Client: The target is a bacterial TonB C-terminal domain-containing protein.

Target sequence: MTNLALLPMPVPSKVRPYTLVAVFEVDEQGHAKLLHFNESKDASYNKKIRAMLAEIRFRPATKPDGTPVRDTTSIVAEARL

Starting antibody Fv, numbered sequentially along the heavy (HC) and light (LC) chains: VH: EVQLVESGGGLVKPGGSLRLSCAASGYTFRTELMHWVRQAPGKGLEWIGYIFDKYGITHYNEKFKTRFTISVDKAKNSAYLQMNSLRAEDTAVYYCTRLYTRFNSNSYWGQGTLVTVSS VL: DIQMTQSPSSLSASVGDRVTITCRASEDISNDLAWYQQKPGKVPKLLIYDASKLQTGVPSRFSGTGSGTDYTLTISSLQPEDVATYFCQQNFYNDHTFGQGTKLEIK

Structure prediction before any mutation:
């Protein structure tokens, strides 16, 4: 998956290179809470990252029988030089 | 149920080091965020940092970042707080805790372990 | 660093009084705020999460309100067992900052 599909554009040059790793806790209904992301060097860009992360929707994890369970998941996105 | 038990507190001289331990039952440190919080006698709560071992994540209050290190031993299901270059103001009860998350309405705290930094 | 400022630092009230405690964040924390109660000699206990949601087992006389930077914990009718220090804590940023605490006593 291309990393630019997930990062808010434009990515500031002083932030590059940057690998976003964001971890979420996802409930049985697919609602997610951001637990952590590795902040960039640019505070204003971090606010854009948080806004983008707030819009992400996840499918809940399931047991082998298909029953939804709460679990953690991560996303990864890169911005090269 | 969930139990968190801190140990390793005691008297240490300024400039010294100490490692605190937190043993867990009913809770797996690898897959849960775990925090260290301290409380100086008669004072408020001060967040130190957290670890999410599954993702290799640590994050620290900037005040402690250079002197304190959080780690997990998966085999023992234990978490540690390594404290170096201790000062008198580090005297406090230290708690390992699971702070609230959106999906887990429970918050779990150990009983705390006292660290006293004095000549 | 985000700062959490509680007010007042301490207060004394009578049984049956309505008590309010405020917490101000230095930045918008989007209701990602918890209230903890610490009774004397005990460890902290979660009362309120997401600014307004009551933790299971917490008496309904406790409530939380607020948004943005300003949040309030209310005890509608103070009871003797509510003697404690109360802390707010933000969970929006990675630095999970506590307020300095509000010590509540009974007259």
């Amino acid at each position: 998956m291309t990393n630019l599909a997930l990062l808010p554009m434009p990515v500031p040059s002083k932030v590059r290179p940057y690998t976003l790793v964001a971890v979420f806790e996802v409930d049985e209904q697919g609602h997610a809470k951001l637990l952590h992301f590795n902040e960039s060097k640019d505070a204003s860009y971090n606010k854009k990252i948080r806004a983008m992360l707030a819009e992400i929707r996840f499918r809940p994890a399931t047991k082998p029988d298909g029953t939804p369970v709460r679990d953690t998941t991560s996303i990864v996105a890169e911005a090269r030089l | 149920e969930v139990q968190l038990v801190e140990s390793g507190g005691g008297l240490v001289k300024p400039g010294g080091s100490l490692r605190l331990s937190c043993a867990a039952s009913g809770y797996t440190f690898r897959t849960e965020l775990m925090h260290w919080v301290r409380q100086a006698p008669g004072k408020g709560l001060e967040w130190i940092g957290y670890i999410f071992d599954k993702y290799g994540i640590t994050h620290y209050n900037e005040k402690f970042k250079t002197r304190f290190t959080i780690s997990v031993d998966k085999a023992k299901n234990s978490a540690y707080l390594q404290m170096n270059s201790l000062r008198a103001e580090d005297t406090a009860v230290y708690y390992c805790t699971r702070l609230y998350t959106r999906f887990n309405s429970n918050s779990y705290w150990g009983q705390g372990t006292l660290v006293t930094v004095s000549s | 660093d985000i700062q959490m400022t509680q007010s007042p630092s301490s207060l004394s009230a009578s049984v049956g009084d309505r008590v309010t405690i405020t917490c101000r964040a230095s930045e918008d924390i989007s209701n990602d705020l918890a209230w903890y109660q610490q009774k004397p000699g005990k460890v902290p206990k979660l009362l309120i999460y997401d600014a307004s949601k009551l933790q299971t087992g917490v008496p309904s006389r406790f409530s939380g309100t607020g948004s943005g930077t300003d949040y309030t914990l209310t005890i509608s009718s103070l009871q003797p067992e509510d003697v404690a220090t109360y802390f707010c804590q933000q969970n929006f940023y990675n630095d999970h900052t506590f307020g300095q605490g509000t010590k509540l006593e009974i007259k």

Consultant: None of these binders has been made or assayed, so every structure and binding effect is a prediction.

Client: What does the first trial, HC Y55H, do?

Consultant: It gives a better predicted binder and becomes the running best. In CDR-H2, the tyrosine lies against target V23 and S74 and hydrogen-bonds to T72. Histidine keeps that bond and rests against target V23, T72 and T73. Nearby, HC K54 gains a salt bridge to target D71 and a bond to the T72 backbone, while HC I57 reaches target V23. The smaller ring may let the loop settle closer to these strands.

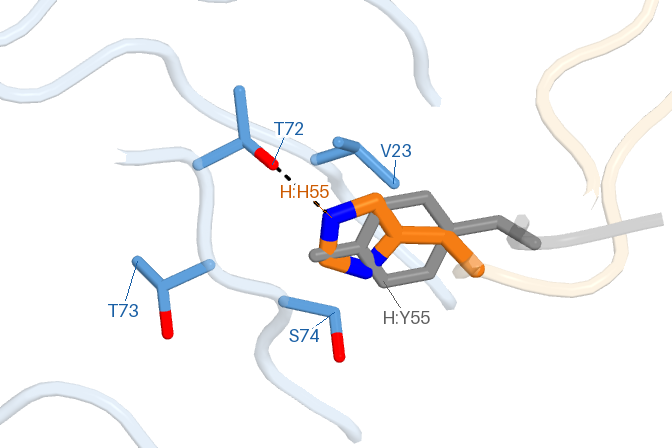
HC Y55H with target V23, T72, T73 and S74, showing the old side chain in gray, the new in orange and target residues in blue. These views use one predicted model apiece and draw its polar contacts as dashes; some don't hold up in repeat predictions, and the text doesn't count them.

Client: And HC T58K, in the same loop?

Consultant: It underperforms in silico and is not kept. Threonine only grazes target H36, and lysine finds no lasting partner. The pose shifts: HC F52 loses target T72, HC I57 loses target V23, and HC R102 nears the like-charged target R50. Those changes may outweigh new contacts from HC F103 to target K33 and L34.

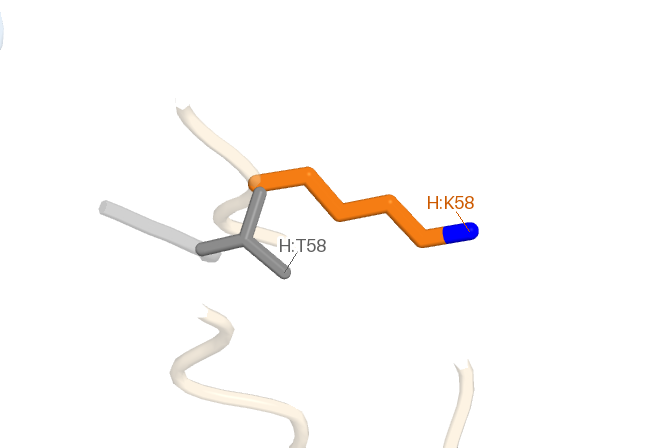
HC T58K, with no target residue near enough to draw.

Client: How about HC T101R in CDR-H3?

Consultant: That is computed to be unfavorable, so threonine stays. Its hydrogen bond to target E25 gives way to a salt bridge and packing from arginine, but HC H55 loses its hold on target T72. The charges match, yet fitting the long side chain seems to disturb CDR-H2.

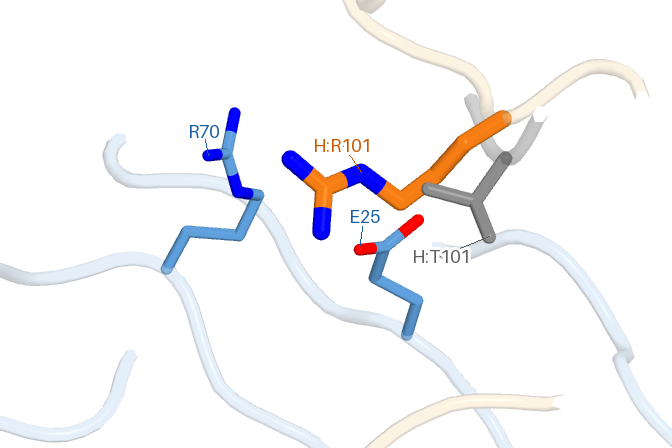
HC T101R beside target E25 and R70.

Client: What happens with LC N91G/N94D?

Consultant: The pair is predicted to destabilize the complex severely and is dropped. In CDR-L3, the LC N91 backbone bonds to target K33, while LC N94 bonds to target H36 and the backbones of L35 and F37. The mutant cannot be placed reliably on the target, so its contacts are unknown. Glycine may loosen the loop, and aspartate lacks asparagine's side-chain hydrogen-bond donor, but neither can be singled out.

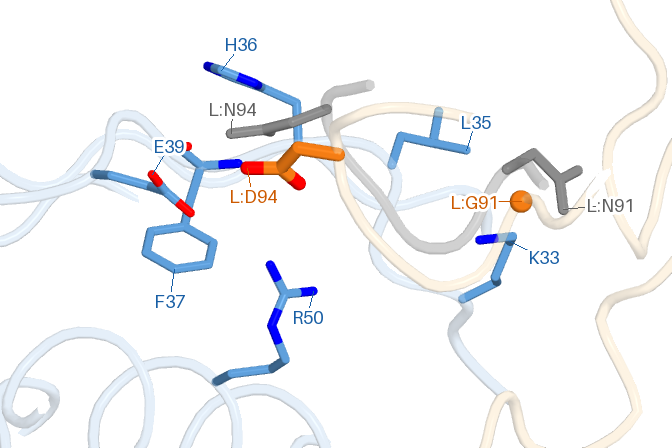
LC N91G/N94D with target K33, L35, H36, F37, E39 and R50.

Client: What about LC I29V in CDR-L1?

Consultant: It is predicted to be advantageous and joins HC Y55H in the running best. Neither isoleucine nor the shorter valine touches the target consistently, and the only gain is LC N94 settling against target H36. An indirect adjustment of the light-chain loops is possible, though the contacts do not really explain the result.

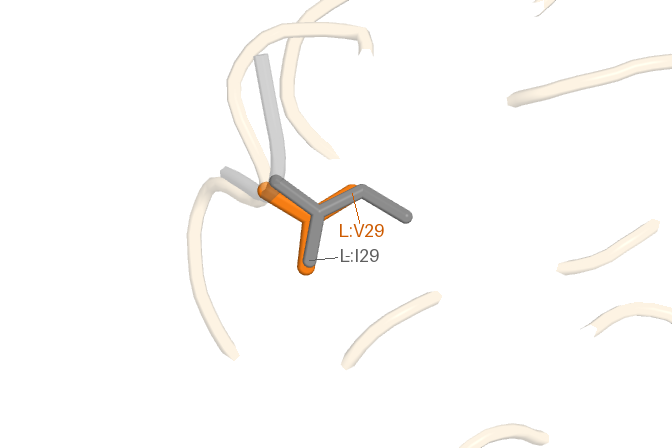
LC I29V, with no target residue within drawing range.

Client: How does HC Y50L/T101S fare?

Consultant: It is a far poorer predicted binder and is discarded. HC Y50, in CDR-H2, both presses on target H36 and hydrogen-bonds to it, whereas leucine hardly reaches it. Serine at HC 101 preserves the bond to target E25. New contacts from HC H59 to target H36 and LC E27 to target K47 do not compensate. Losing the tyrosine's ring and hydroxyl is a plausible cost, but the two mutations are not separated.

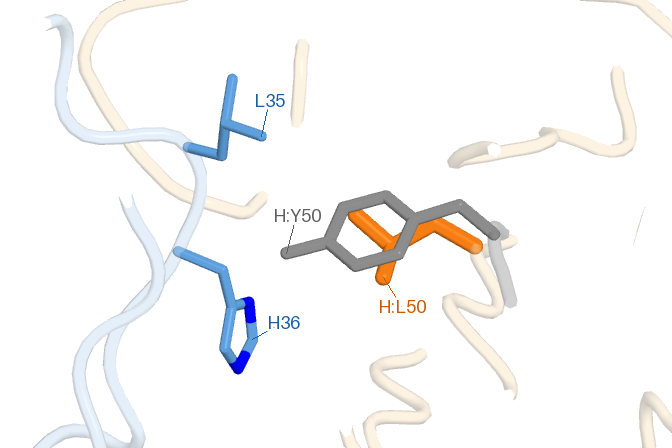
HC Y50L next to target L35 and H36.

Client: And HC T101A by itself?

Consultant: Alanine is predicted to be highly damaging, so the running best stands. With no hydroxyl, it cannot make threonine's hydrogen bond and merely brushes target E25. HC F52 also loses target L35, and HC K54 loses its links to target D71 and the T72 backbone. I infer that threonine helps seat the heavy chain beyond its own contact.

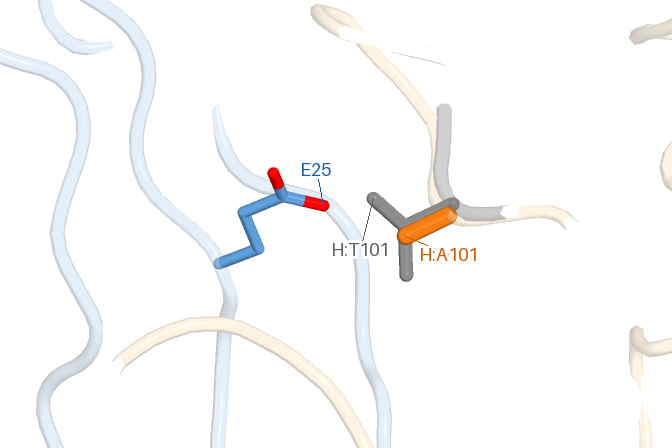
HC T101A with target E25.

Client: Back in CDR-H2, what does HC I57S do?

Consultant: It is predicted to destabilize the complex and is set aside. Isoleucine spans target V23 and H36, but serine reaches only H36. The same HC F52 and K54 contacts disappear as in the previous trial. A small polar side chain probably covers the hydrophobic target V23 poorly.

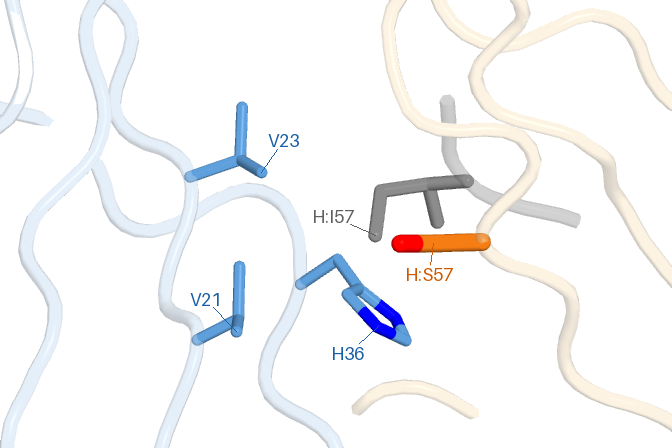
HC I57S among target V21, V23 and H36.

Client: What comes of HC T101Y?

Consultant: Tyrosine underperforms threonine in silico and is not adopted. It leans on target L35 instead of bonding to E25. HC F52 loses that same leucine, and HC K54 again loses target D71 and the T72 backbone. Although HC H55 gains target S74 and the HC N104 backbone bonds to target E25, the large ring appears to displace more useful contacts than it adds.

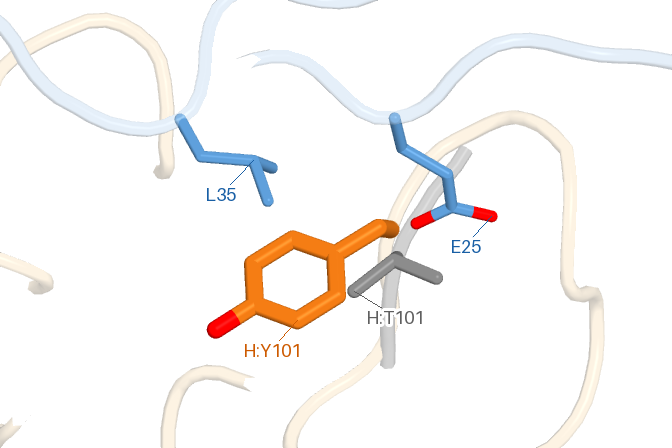
HC T101Y alongside target E25 and L35.

Client: And HC N104H, further along CDR-H3?

Consultant: The mutation is predicted to be tolerated, with no clear gain, so asparagine remains. Asparagine rests against target R70, while histidine has no stable contact, and neighboring HC F103 loses target H31, A32 and K33. The contacts do not explain why these losses cost so little.

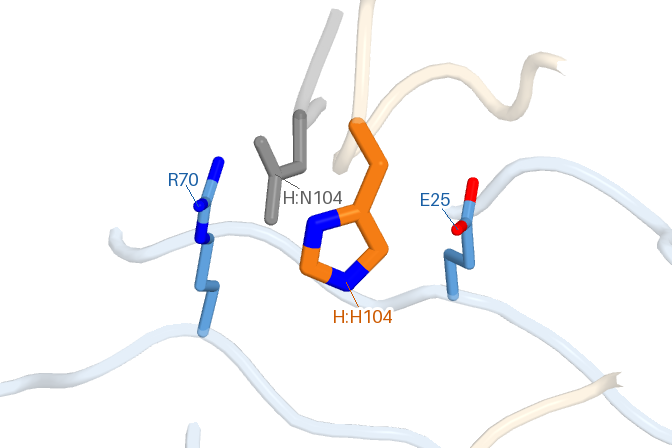
HC N104H with target E25 and R70.

Client: What is the effect of HC F103W?

Consultant: It is computed to be strongly unfavorable and is rejected. Phenylalanine nestles among target E25, D27, H31, A32, K33 and R70, with its backbone bonded to E25. Tryptophan picks up target V26 but leaves H31, A32 and K33, and its backbone bond moves to R70. The larger ring system probably cannot sit the same way in this niche.

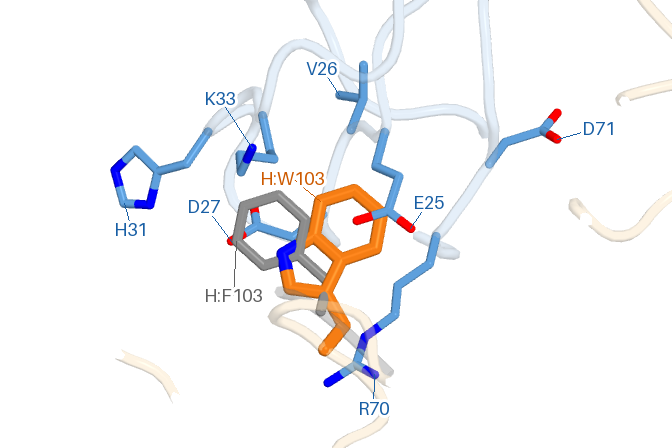
HC F103W amid target E25, V26, D27, H31, K33, R70 and D71.

Client: How about LC F92T in CDR-L3?

Consultant: That makes a much poorer predicted binder, and phenylalanine is retained. LC F92 lies along target R50 and bonds to it through the backbone. Threonine gives up both interactions, its backbone bonding to target K33 instead, while LC Y93 gains target L34 and F37. An aromatic face suits arginine's flat, charged end, so the loop may be losing an anchor on the target helix.

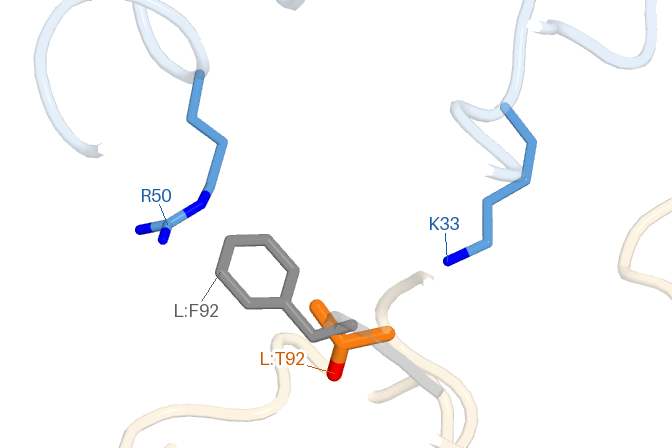
LC F92T near target K33 and R50.

Client: What does HC F52V/F103Q give?

Consultant: It underperforms by a wide margin in silico and goes no further. HC F52 covers target V23, L35 and T72, whereas valine just skims V23. Glutamine holds none of the contacts of HC F103. The bond from HC T101 to target E25 and the salt bridge from LC D32 to target K33 vanish too. Removing both rings likely strips away central packing, though each one's share is unknown.

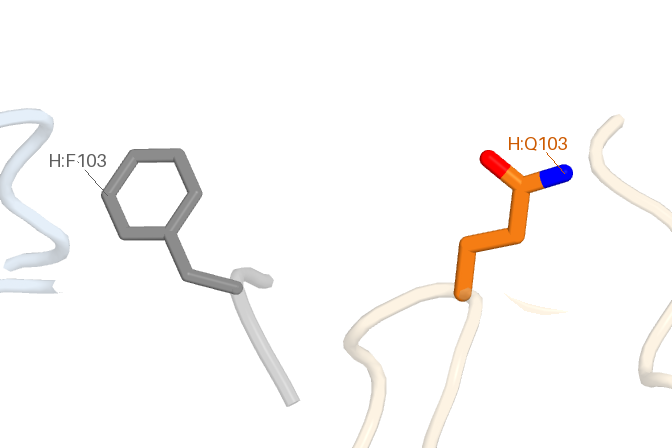
HC F103Q, with the old binder laid onto the new pose and no target residue close enough to draw.

Client: And HC I57V/T58K?

Consultant: Together they are predicted to stabilize the complex, and both enter the running best. Valine, still branched and hydrophobic, keeps isoleucine's contacts with target V23 and H36. Lysine lightly touches target H36, where threonine in this background has no steady contact. The HC N104 backbone gains a bond to target E25, while LC N94 stops resting on target H36. HC T58K alone is unfavorable in an earlier background and HC I57V has no solo trial, so the credit stays with the pair.

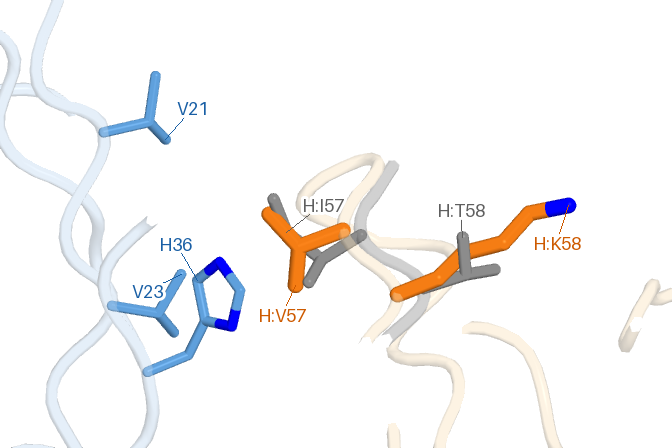
HC I57V/T58K with target V21, V23 and H36.

Client: What about HC E32K in CDR-H1?

Consultant: The charge reversal is predicted to be very damaging, so glutamate stays. HC E32 forms a salt bridge with target R70, whereas lysine finds no partner and is presumably repelled by that arginine. HC K54 and H55 also lose contacts with target T72, and the HC R102 backbone lets go of target E25.

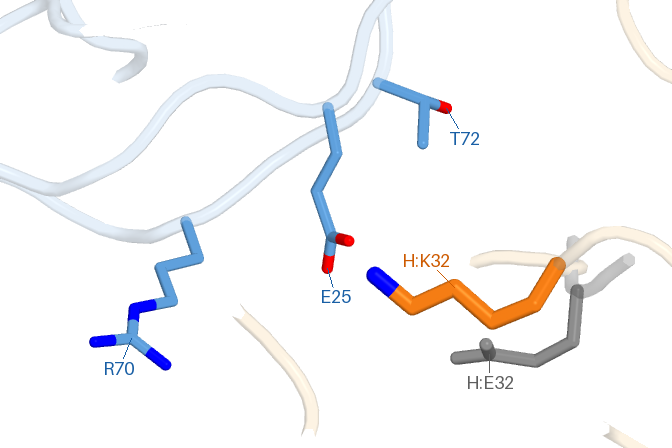
HC E32K with target E25, R70 and T72.

Client: How does HC F52Y compare?

Consultant: It is a far poorer predicted binder and is not carried forward. Tyrosine keeps target V23 and T72 but loses L35, which HC L33 now touches. HC H55 trades target T72 for a bond to S74. The added hydroxyl may be hard to accommodate in this largely hydrophobic spot, nudging the loop aside.

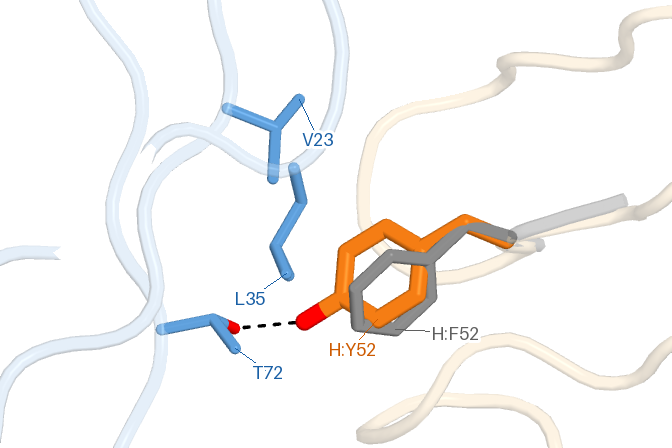
HC F52Y beside target V23, L35 and T72.

Client: And HC R102S in CDR-H3?

Consultant: It is computed to be about neutral, leaving the running best unchanged. Like arginine, serine touches target K33 and bonds to E25 through its backbone. HC T101 gains target L35 and HC F103 gains target V26, while LC N91 loses its bond to target K33. This position seems to rely more on its backbone than on a long, charged side chain.

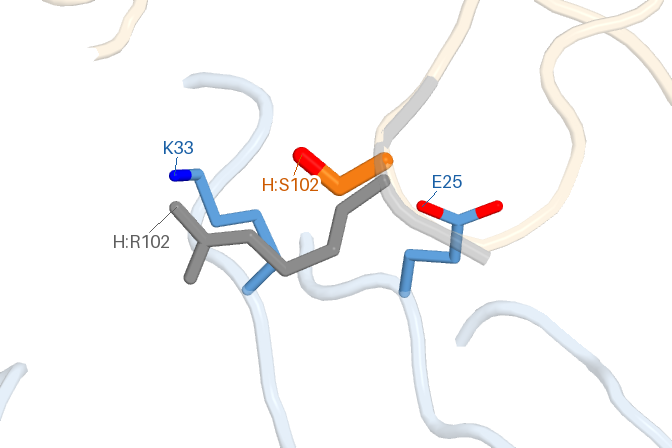
HC R102S with target E25 and K33.

Client: Which design is best overall?

Consultant: The one carrying HC Y55H/I57V/T58K and LC I29V. It is a far better predicted binder than the start, and its interface is modelled with confidence.

Its sequence: VH: EVQLVESGGGLVKPGGSLRLSCAASGYTFRTELMHWVRQAPGKGLEWIGYIFDKHGVKHYNEKFKTRFTISVDKAKNSAYLQMNSLRAEDTAVYYCTRLYTRFNSNSYWGQGTLVTVSS VL: DIQMTQSPSSLSASVGDRVTITCRASEDVSNDLAWYQQKPGKVPKLLIYDASKLQTGVPSRFSGTGSGTDYTLTISSLQPEDVATYFCQQNFYNDHTFGQGTKLEIK

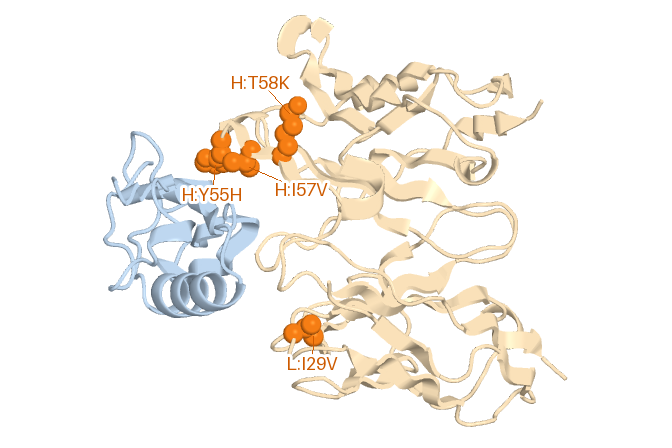
The whole final complex, with the target in pale blue, the binder in pale orange and side chains that differ from the start as orange spheres.

Client: So what does this target want from a binder?

Consultant: The predictions favor closely fitted aromatic rings: HC F52 over target V23, L35 and T72, HC F103 between target E25, K33 and R70, and LC F92 against target R50. HC Y50 on target H36 probably belongs with them, though that evidence comes from a double mutation. In CDR-H2, they favor histidine over tyrosine at HC 55 and a branched hydrophobic residue at HC 57, with valine paired with HC K58 doing best.

Around these, the favored design matches charges: HC E32 with target R70, HC K54 with target D71, and LC D32 with target K33, although only the first is probed directly. Target E25 takes hydrogen bonds from HC T101 and the backbone that follows it, and LC N91 and N94 bond to the target strand running from K33 to F37. HC 102 and 104 show some latitude.

The predictions argue against enlarging HC F52 or F103, removing the interface rings, putting serine at HC 57 or a positive charge at HC 32, and combining LC N91G with N94D. At HC 101, alanine, arginine and tyrosine all fall short, so the predicted preference is a compact side chain that offers target E25 a hydroxyl.